The target is protease synthase and sporulation protein PAI 2.

Target sequence: MFVPASFAETDTAKLHEFMRRYSFAVLTTHGADGLTANHLPLLLDAEAGPRGRLFGHMARANPQWRQAGGEALAVFSGPHTYVSPTWYEEEGTVPTWNYVAVHAYGRFQIVEDDDELLEILRRSVATYESTMPAPWSFDDSAASVRGQLKAIVGFHVEITRLEGKWKLNQNHPERRRRRVAEELESRDDADSVAIAELMRQSLE

Starting nanobody, numbered sequentially along the chain: QVQLQESGGGLVQPGGSLRLSCAASGDMSNVDALGWYRQSPGKQRELVATILSWGETNHVYSVKGRFTISRENAKNAWYLQMNSLKPEDTGVYYCHALFLFRPSSWGQGTQVTVSS

Predicted complex (target, then binder):
């Protein structure tokens, strides 16, 4: 990812928190047929290795798992919004986008063991269901679920590089940044409000 | 089936603190998540905080920075430390143990009232 110094976020704990919040990511892999990308929930084991390890699963019919053994890129996308130069109230300015994102690079590996695959499923379901007002659970025993594991493939991404970009107008004077935050706060969409909040935090 | 009992509720002034406790009896093997929920008068029960079996925590936005969930594995207990309490925090608080492959369990609830 292109990350100018003004926008770099390097605090691993902050990057990990972001990845958990925006866990529905893009997994990009490479093989003989070129690049492949899929949208998948990617969960984080922060204690596995120095930068953490991602884990997830996909349908066996999804051919992306055949590109295992190579490098993967996981893209975690947060809020993003357009910034009009008219909001600066100054000439000689240009349009841009403010946004927040994390890139995780690592080795893409298949999980072949059924017990490990079942654990990946348990952790994934528990992560999302534990936030529900009335959490769902399997109607059936683990043995029945084990019979269904043939339809899926589990995987890890051992993170070797982690990059964060918080692009929040930090390269502009405080006057411009405050005007942009005020304009975004007035807009009727969640991303503009979220970016404005992040801009306010960066001005402190 | 696992049985859960809350304790630590009560009446407190705005800005005060309470610590809720949930004690579990029965087989807690393979629990997947532990939680605290609340139900305000006239509203549906809502999540407050969770802790996943591997230690990750989640707190809803309205309580983040004020409430902290924690777990004590040796006692089969988990807690909700509630600081800087507001009248909006008033409600019945329930603990919950999530099991993905067997019946989950709810506590009976403990009343928390934040009032002048």
């Amino acid at each position: 990812m292109f990350v100018p110094a003004s926008f770099a976020e390097t605090d691993t704990a902050k990057l990990h928190e972001f990845m958990r919040r925006y866990s529905f990511a893009v997994l990009t892999t490479h093989g003989a047929d070129g690049l492949t990308a899929n949208h998948l929930p990617l969960l984080l084991d922060a204690e596995a290795g120095p930068r953490g390890r991602l884990f997830g699963h996909m349908a066996r019919a999804n051919p992306q798992w055949r590109q295992a053994g190579g490098e993967a890129l996981a893209v975690f996308s947060g809020p993003h919004t357009y910034v009009s130069p008219t909001w600066y109230e100054e000439e000689g300015t240009v349009p841009t986008w403010n946004y927040v994102a994390v890139h995780a690079y690592g080795r893409f590996q298949i999980v072949e063991d059924d017990d490990e695959l079942l654990e990946i499923l348990r952790r994934s379901v528990a992560t999302y269901e534990s936030t529900m007002p009335a959490p769902w659970s399997f109607d059936d025993s683990a043995a029945s679920v084990r019979g269904q594991l043939k339809a899926i493939v589990g995987f890890h991404v051992e993170i070797t590089r982690l990059e964060g970009k918080w692009k929040l107008n930090q390269n502009h004077p405080e006057r411009r940044r405050r005007r942009v935050a005020e304009e975004l706060e007035s807009r009727d969409d969640a991303d503009s409000v979220a970016i404005a909040e992040l801009m306010r935090q960066s001005l402190e | 089936q696992v049985q859960l009992q809350e304790s630590g509720g009560g009446l407190v002034q705005p800005g005060g603190s309470l610590r809720l406790s949930c004690a579990a009896s029965g087989d807690m093997s393979n629990v997947d998540a532990l939680g605290w929920y609340r139900q305000s008068p006239g509203k549906q029960r809502e999540l407050v905080a969770t802790i996943l079996s591997w230690g990750e925590t989640n707190h809803v936005y309205s309580v983040k920075g004020r409430f902290t969930i924690s777990r004590e594995n040796a006692k089969n207990a988990w807690y909700l430390q509630m600081n800087s309490l507001k009248p909006e925090d008033t409600g019945v608080y329930y603990c919950h143990a999530l099991f993905l492959f067997r019946p989950s369990s709810w506590g009976q609830g403990t009343q928390v009232t934040v009032s002048s």

All structures here are computed, and every effect on binding is a prediction drawn from them, not a measurement.

## Round 1: Thr50 and Leu100

Valine in place of Thr50, with tyrosine in place of Leu100, makes predicted binding much weaker. In the starting design, Thr50 of CDR2 rests on target Ser130. Leu100 of CDR3 lies against target Arg122, Val125, Ala126, Ser137 and Phe138, sharing a backbone hydrogen bond with the last. The variant has no reliable pose. Tyrosine may be too bulky here, although the loss of the threonine hydroxyl could also matter.

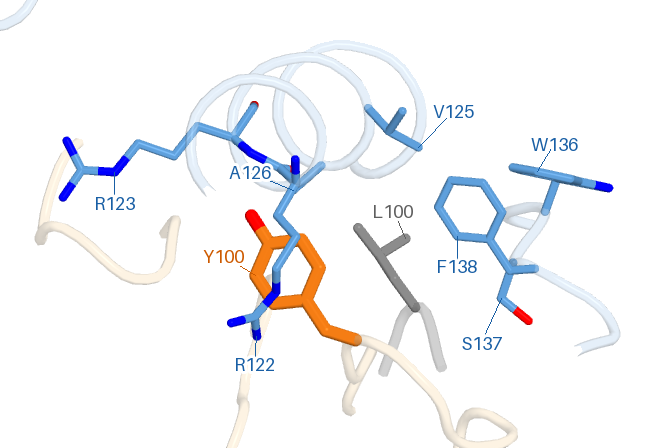
Tyrosine in place of Leu100, overlaid on the earlier pose near Arg122, Val125, Ala126 and Phe138, with the old side chain gray, the new one orange and target residues blue. These views use one predicted model apiece and draw its polar contacts as dashes; some don't hold up in repeat predictions, and the text doesn't count them.

## Round 2: Asn30, Glu56 and His96

For the variant with tyrosine in place of Asn30, arginine in place of Glu56 and methionine in place of His96, the predicted affinity declines sharply. The original residues provide, respectively, a backbone hydrogen bond to target Arg122, a salt bridge to target Arg20 and contact with target Pro135. No dependable complex emerges. Reversing the charge opposite Arg20 is a plausible cause, but it is not isolated.

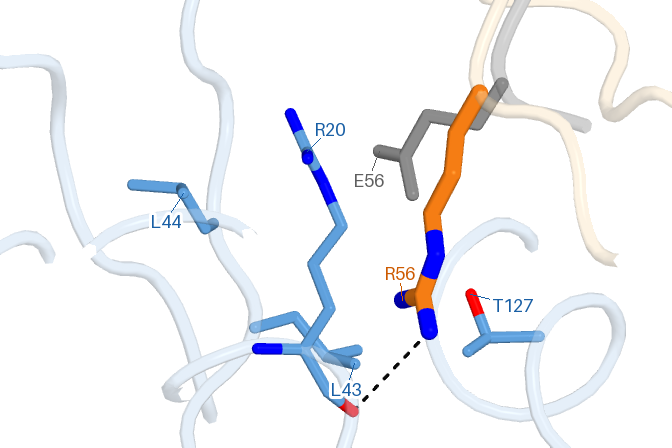
Arginine in place of Glu56, near target Arg20, Leu44 and Thr127.

## Round 3: Leu100, Arg102 and Ser104

With valine in place of Leu100, serine in place of Arg102 and asparagine in place of Ser104, binding to the target probably improves. Val100 keeps leucine's contacts except target Ser137. Ser102 makes a backbone hydrogen bond to Ser137, which arginine only grazed. Asn104 hydrogen bonds to the backbone of target Pro135, where serine had no lasting contact.

Elsewhere in the binder, Asp32 gains packing on target Arg122 and Leu98 on target Ala126 and Glu129, while Asn30 loses its hydrogen bond. CDR3 appears to fit the target's loop better, though no single substitution can take the credit. All three carry forward into the incumbent, the best design so far.

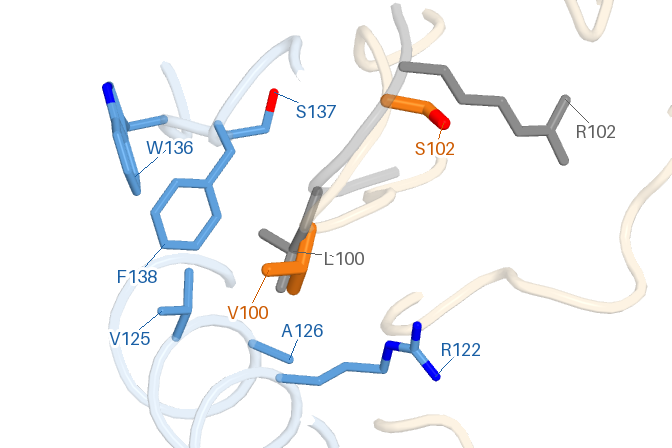
Valine in place of Leu100 and serine in place of Arg102, beside target Arg122, Val125, Ser137 and Phe138.

## Round 4: Asp32 and Trp54

Glutamate in place of Asp32, with phenylalanine in place of Trp54, makes for a far worse predicted binder. In the incumbent, Asp32 of CDR1 forms a salt bridge with target Arg122, and Trp54 of CDR2 covers target Arg123 and Ala126. The variant cannot be placed with confidence. Both substitutions preserve chemical class, so the length of the acid or the size of the ring may matter.

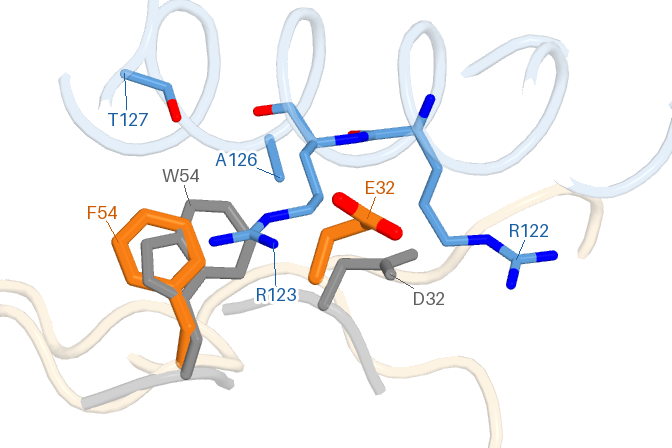
Phenylalanine in place of Trp54 and glutamate in place of Asp32, overlaid on the earlier pose near target Arg122, Arg123 and Ala126.

## Round 5: Pro103

Isoleucine in place of Pro103 leaves the binder's modelled hold much looser than the incumbent's. Proline only brushes target Ser137, yet the variant has no convincing pose. So marginal a contact does not explain the loss; a branched hydrophobic residue may disturb the shape of CDR3.

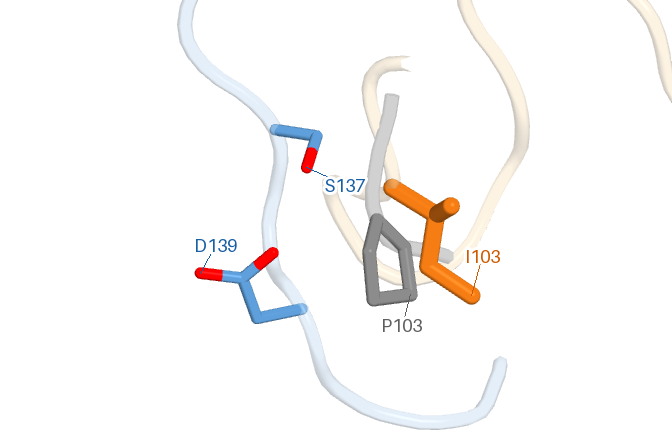
Isoleucine in place of Pro103, overlaid on the earlier pose near target Ser137 and Asp139.

## Round 6: Thr50 and Pro103

Arginine in place of Thr50, with valine in place of Pro103, makes computed binding far weaker. Neither threonine's contact with target Ser130 nor proline's light touch on target Ser137 has a counterpart to examine, since the pose is uncertain. Arginine may crowd Ser130, and valine shares the branching of the isoleucine in round 5. Either could be responsible.

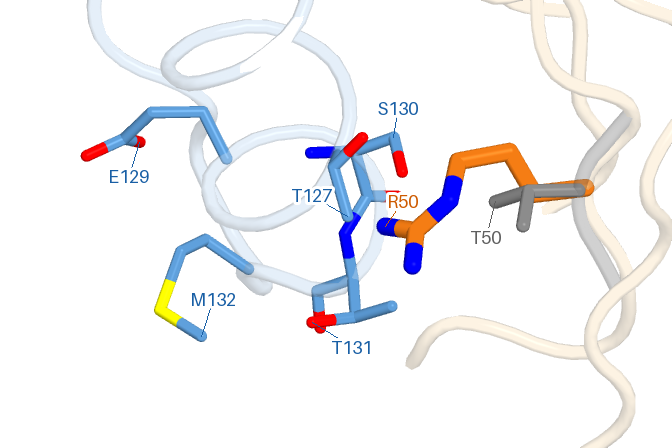
Arginine in place of Thr50, overlaid on the earlier pose near target Glu129, Ser130 and Thr131.

## Round 7: Asn104

For the variant with tyrosine in place of Asn104, the predicted affinity declines. Tyrosine retains a hydrogen bond to the backbone of target Pro135 and adds packing on that residue, while binder Leu98 loses contact with target Glu129. These changes offer no clear explanation, but the hydrogen bond alone evidently does not suffice.

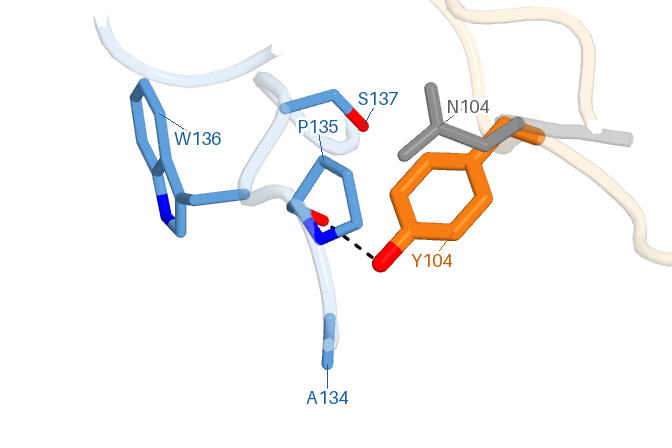
Tyrosine in place of Asn104, beside target Ala134, Pro135, Trp136 and Ser137.

## Round 8: Val31 and Pro103

With alanine in place of Val31 and lysine in place of Pro103, binding probably improves. Position 31 in CDR1 makes no steady contact before or after. Lys103 packs against target Asp139, which proline did not reach. Its positive charge should suit that acidic neighbor, though no salt bridge is seen and an indirect effect of alanine remains possible. Binder Leu98 again loses target Glu129, so that contact seems dispensable. Both substitutions join the incumbent.

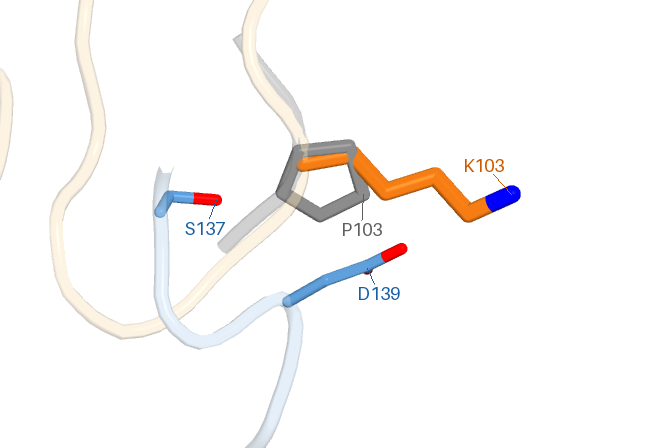
Lysine in place of Pro103, near target Ser137 and Asp139.

## Round 9: Asp32

Leucine in place of Asp32 makes for a much worse binder in the model. Leucine still lies against target Arg122 and reaches Ala126, but cannot form the salt bridge. Binder Leu52 loses target Ala126 and Thr127, and Trp54 also loses Ala126. Binder Asn30 regains its hydrogen bond and Leu98 picks up target Glu129 and Pro135, without compensating. The aspartate probably anchors Arg122 and helps seat CDR2 on the helix.

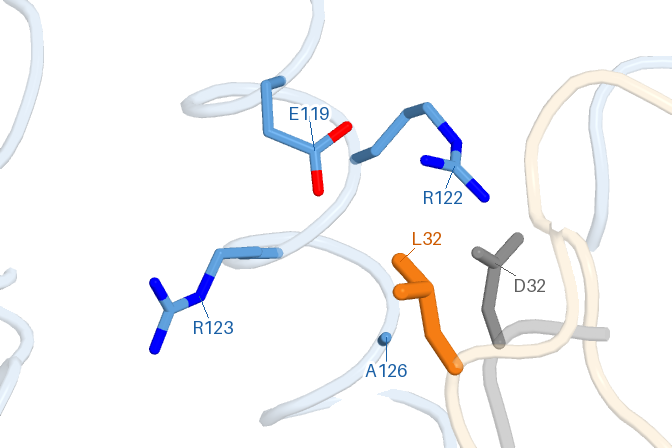
Leucine in place of Asp32, near target Glu119, Arg122, Arg123 and Ala126.

## Round 10: Trp54 and Asn104

Phenylalanine in place of Trp54, with glutamate in place of Asn104, greatly loosens the predicted hold relative to the incumbent. The original residues cover target Arg123 and Ala126 and hydrogen bond to the Pro135 backbone; the variant yields no trustworthy pose. The smaller ring offers less surface, and glutamate's side chain cannot donate a hydrogen bond. Phe54 is shared with round 4 but is never tested alone.

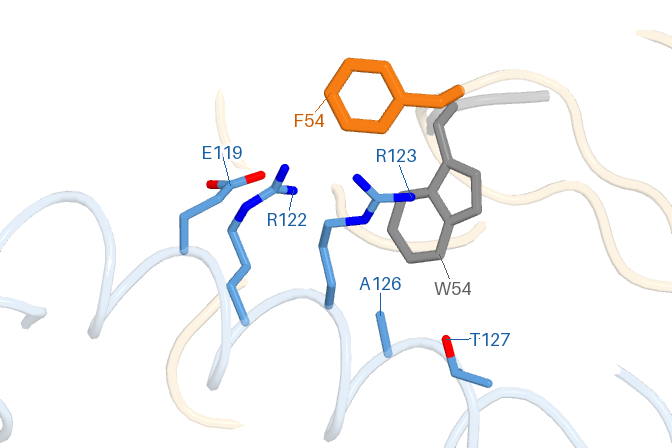
Phenylalanine in place of Trp54, overlaid on the earlier pose near target Arg122, Arg123, Ala126 and Thr127.

## Round 11: Asn104

Valine in place of Asn104 makes predicted binding weaker. Valine packs on target Pro135 but gives up the hydrogen bond to its backbone. Taken with round 7, this suggests that the position prefers a compact polar side chain to added nonpolar contact.

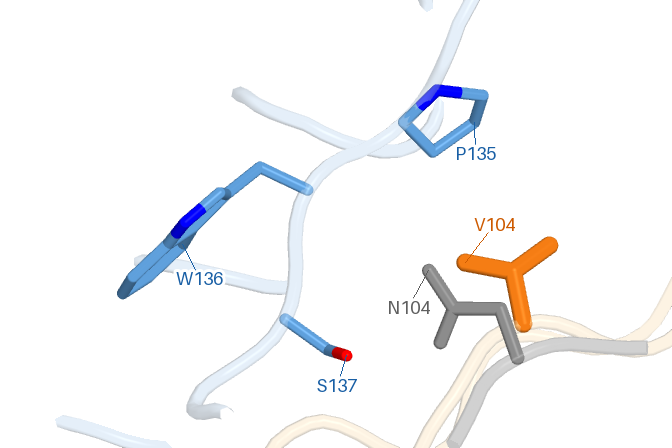
Valine in place of Asn104, beside target Pro135, Trp136 and Ser137.

## Round 12: Leu52 and Glu56

For the variant with isoleucine in place of Leu52 and arginine in place of Glu56, the computed affinity declines. Leucine sits against target Ala126 and Thr127, whereas isoleucine only skims them and Ser130. Arg56 still touches target Arg20, but a pair of like charges replaces the salt bridge. Poorer packing and repulsion may both contribute.

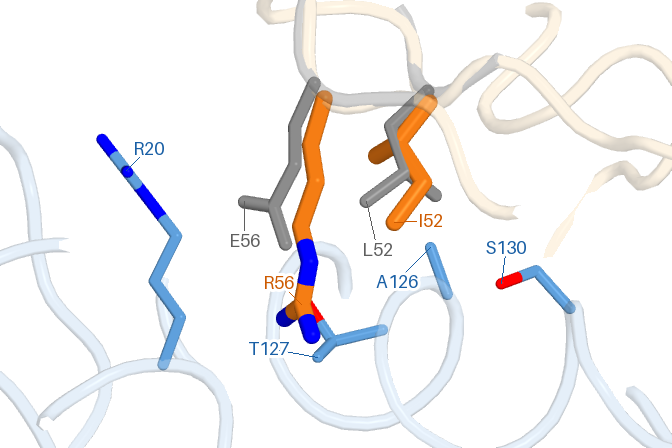
Isoleucine in place of Leu52 and arginine in place of Glu56, near target Arg20, Ala126, Thr127 and Ser130.

## Round 13: Phe99, Phe101 and Ser102

With tryptophan in place of Phe99, alanine in place of Phe101 and leucine in place of Ser102, binding probably deteriorates severely. In the incumbent, Phe99 barely meets target Ser137, and Ser102 hydrogen bonds to it. Phe101 fills a largely nonpolar patch formed by target Leu118, Arg122, Phe138, Ser141, Ala142 and Val145. The variant has no well-defined pose. Removing that ring is the likeliest cause, though the other substitutions may add to it.

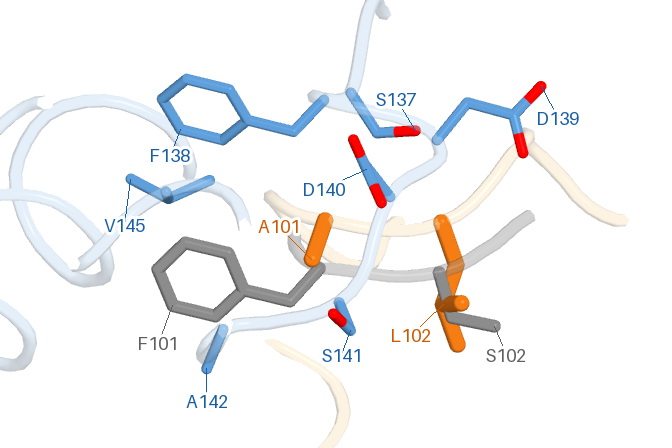
Alanine in place of Phe101 and leucine in place of Ser102, overlaid on the earlier pose near target Ser137, Phe138, Ala142 and Val145.

## Round 14: Asp32, Leu98 and Lys103

Serine in place of Asp32, lysine in place of Leu98 and arginine in place of Lys103 make for a far worse predicted binder. The incumbent's residues pair with target Arg122, rest on Ala126 and Ser130, and touch Asp139, respectively. No credible pose remains. Serine removes the charge lost in round 9, and lysine brings a charge into a packed site, so arginine at 103 cannot be judged separately.

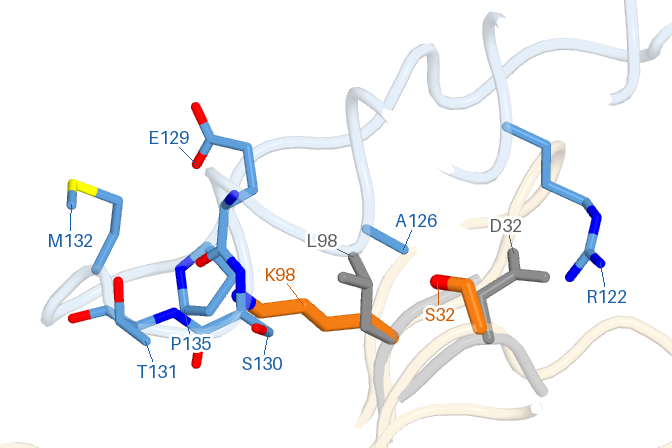
Lysine in place of Leu98 and serine in place of Asp32, overlaid on the earlier pose near target Arg122, Ala126, Glu129 and Ser130.

## Round 15: Ser53

Arginine in place of Ser53 leaves the modelled hold tighter than the incumbent's. Serine in CDR2 only grazes target Arg122, and arginine brings a like charge close to it, which would ordinarily be unfavorable. However, binder Trp54 now also packs on Arg122. That extra contact may outweigh the repulsion, although the explanation is uncertain. Arg53 carries forward.

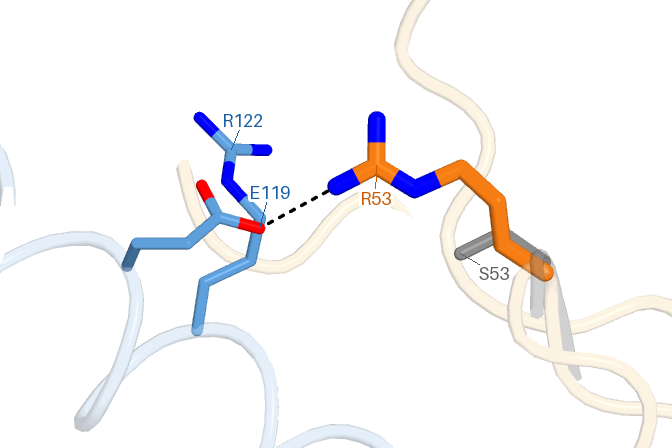
Arginine in place of Ser53, near target Glu119 and Arg122.

## Round 16: Val100

Asparagine in place of Val100 makes predicted binding much weaker. Valine nestles among target Arg122, Val125, Ala126 and Phe138, with a backbone hydrogen bond to Phe138. The variant has no reliable pose. Asparagine is similar in size, so the likely problem is a polar amide in a mostly nonpolar site.

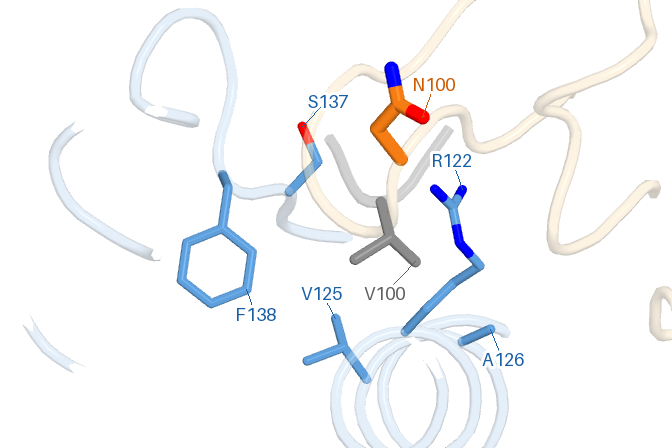
Asparagine in place of Val100, overlaid on the earlier pose near target Arg122, Val125, Ala126 and Phe138.

## The final design and the target's preferences

The best design is that of round 15, with Ala31, Arg53, Val100, Ser102, Lys103 and Asn104. It has a confidently modelled interface and is predicted to bind far better than the starting nanobody.

Final sequence: QVQLQESGGGLVQPGGSLRLSCAASGDMSNADALGWYRQSPGKQRELVATILRWGETNHVYSVKGRFTISRENAKNAWYLQMNSLKPEDTGVYYCHALFVFSKNSWGQGTQVTVSS

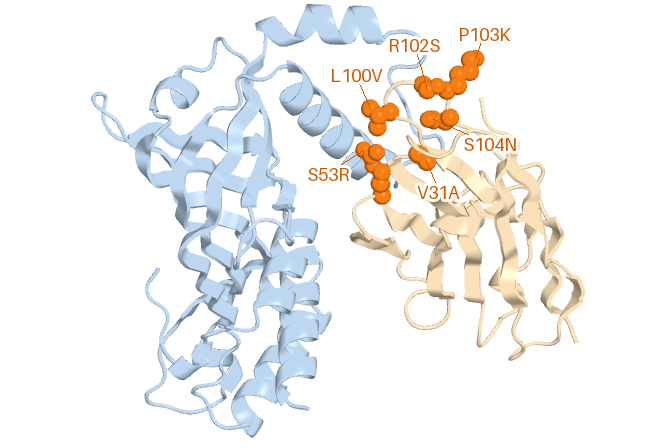
The final complex, with the target pale blue, the binder pale orange and side chains that differ from the start as orange spheres.

The predictions favor a binder that grips the target's helix around Arg122 and Ala126 and follows the adjoining loop to Asp139. On the helix side, they favor aspartate at binder position 32 to pair with Arg122, a medium aliphatic residue at 100 and an aromatic ring at 101. Binder Leu52, Trp54 and Leu98 pack around Ala126, and Glu56 bridges target Arg20 and Arg123; these four were changed only in combination. Arginine at 53 helps despite the neighboring positive charge.

Along the loop, the favored binder residues are serine at 102, lysine at 103 facing Asp139 and asparagine at 104. Framework Tyr37, never varied, hydrogen bonds to the backbone of target Ser130 and Met132.

Single substitutions argue against leucine at 32, asparagine at 100, isoleucine at 103 and tyrosine or valine at 104. Combined substitutions suggest, less firmly, avoiding a positive charge at 56 or 98, a smaller side chain at 54 or 101 and a bulky one at 50 or 100.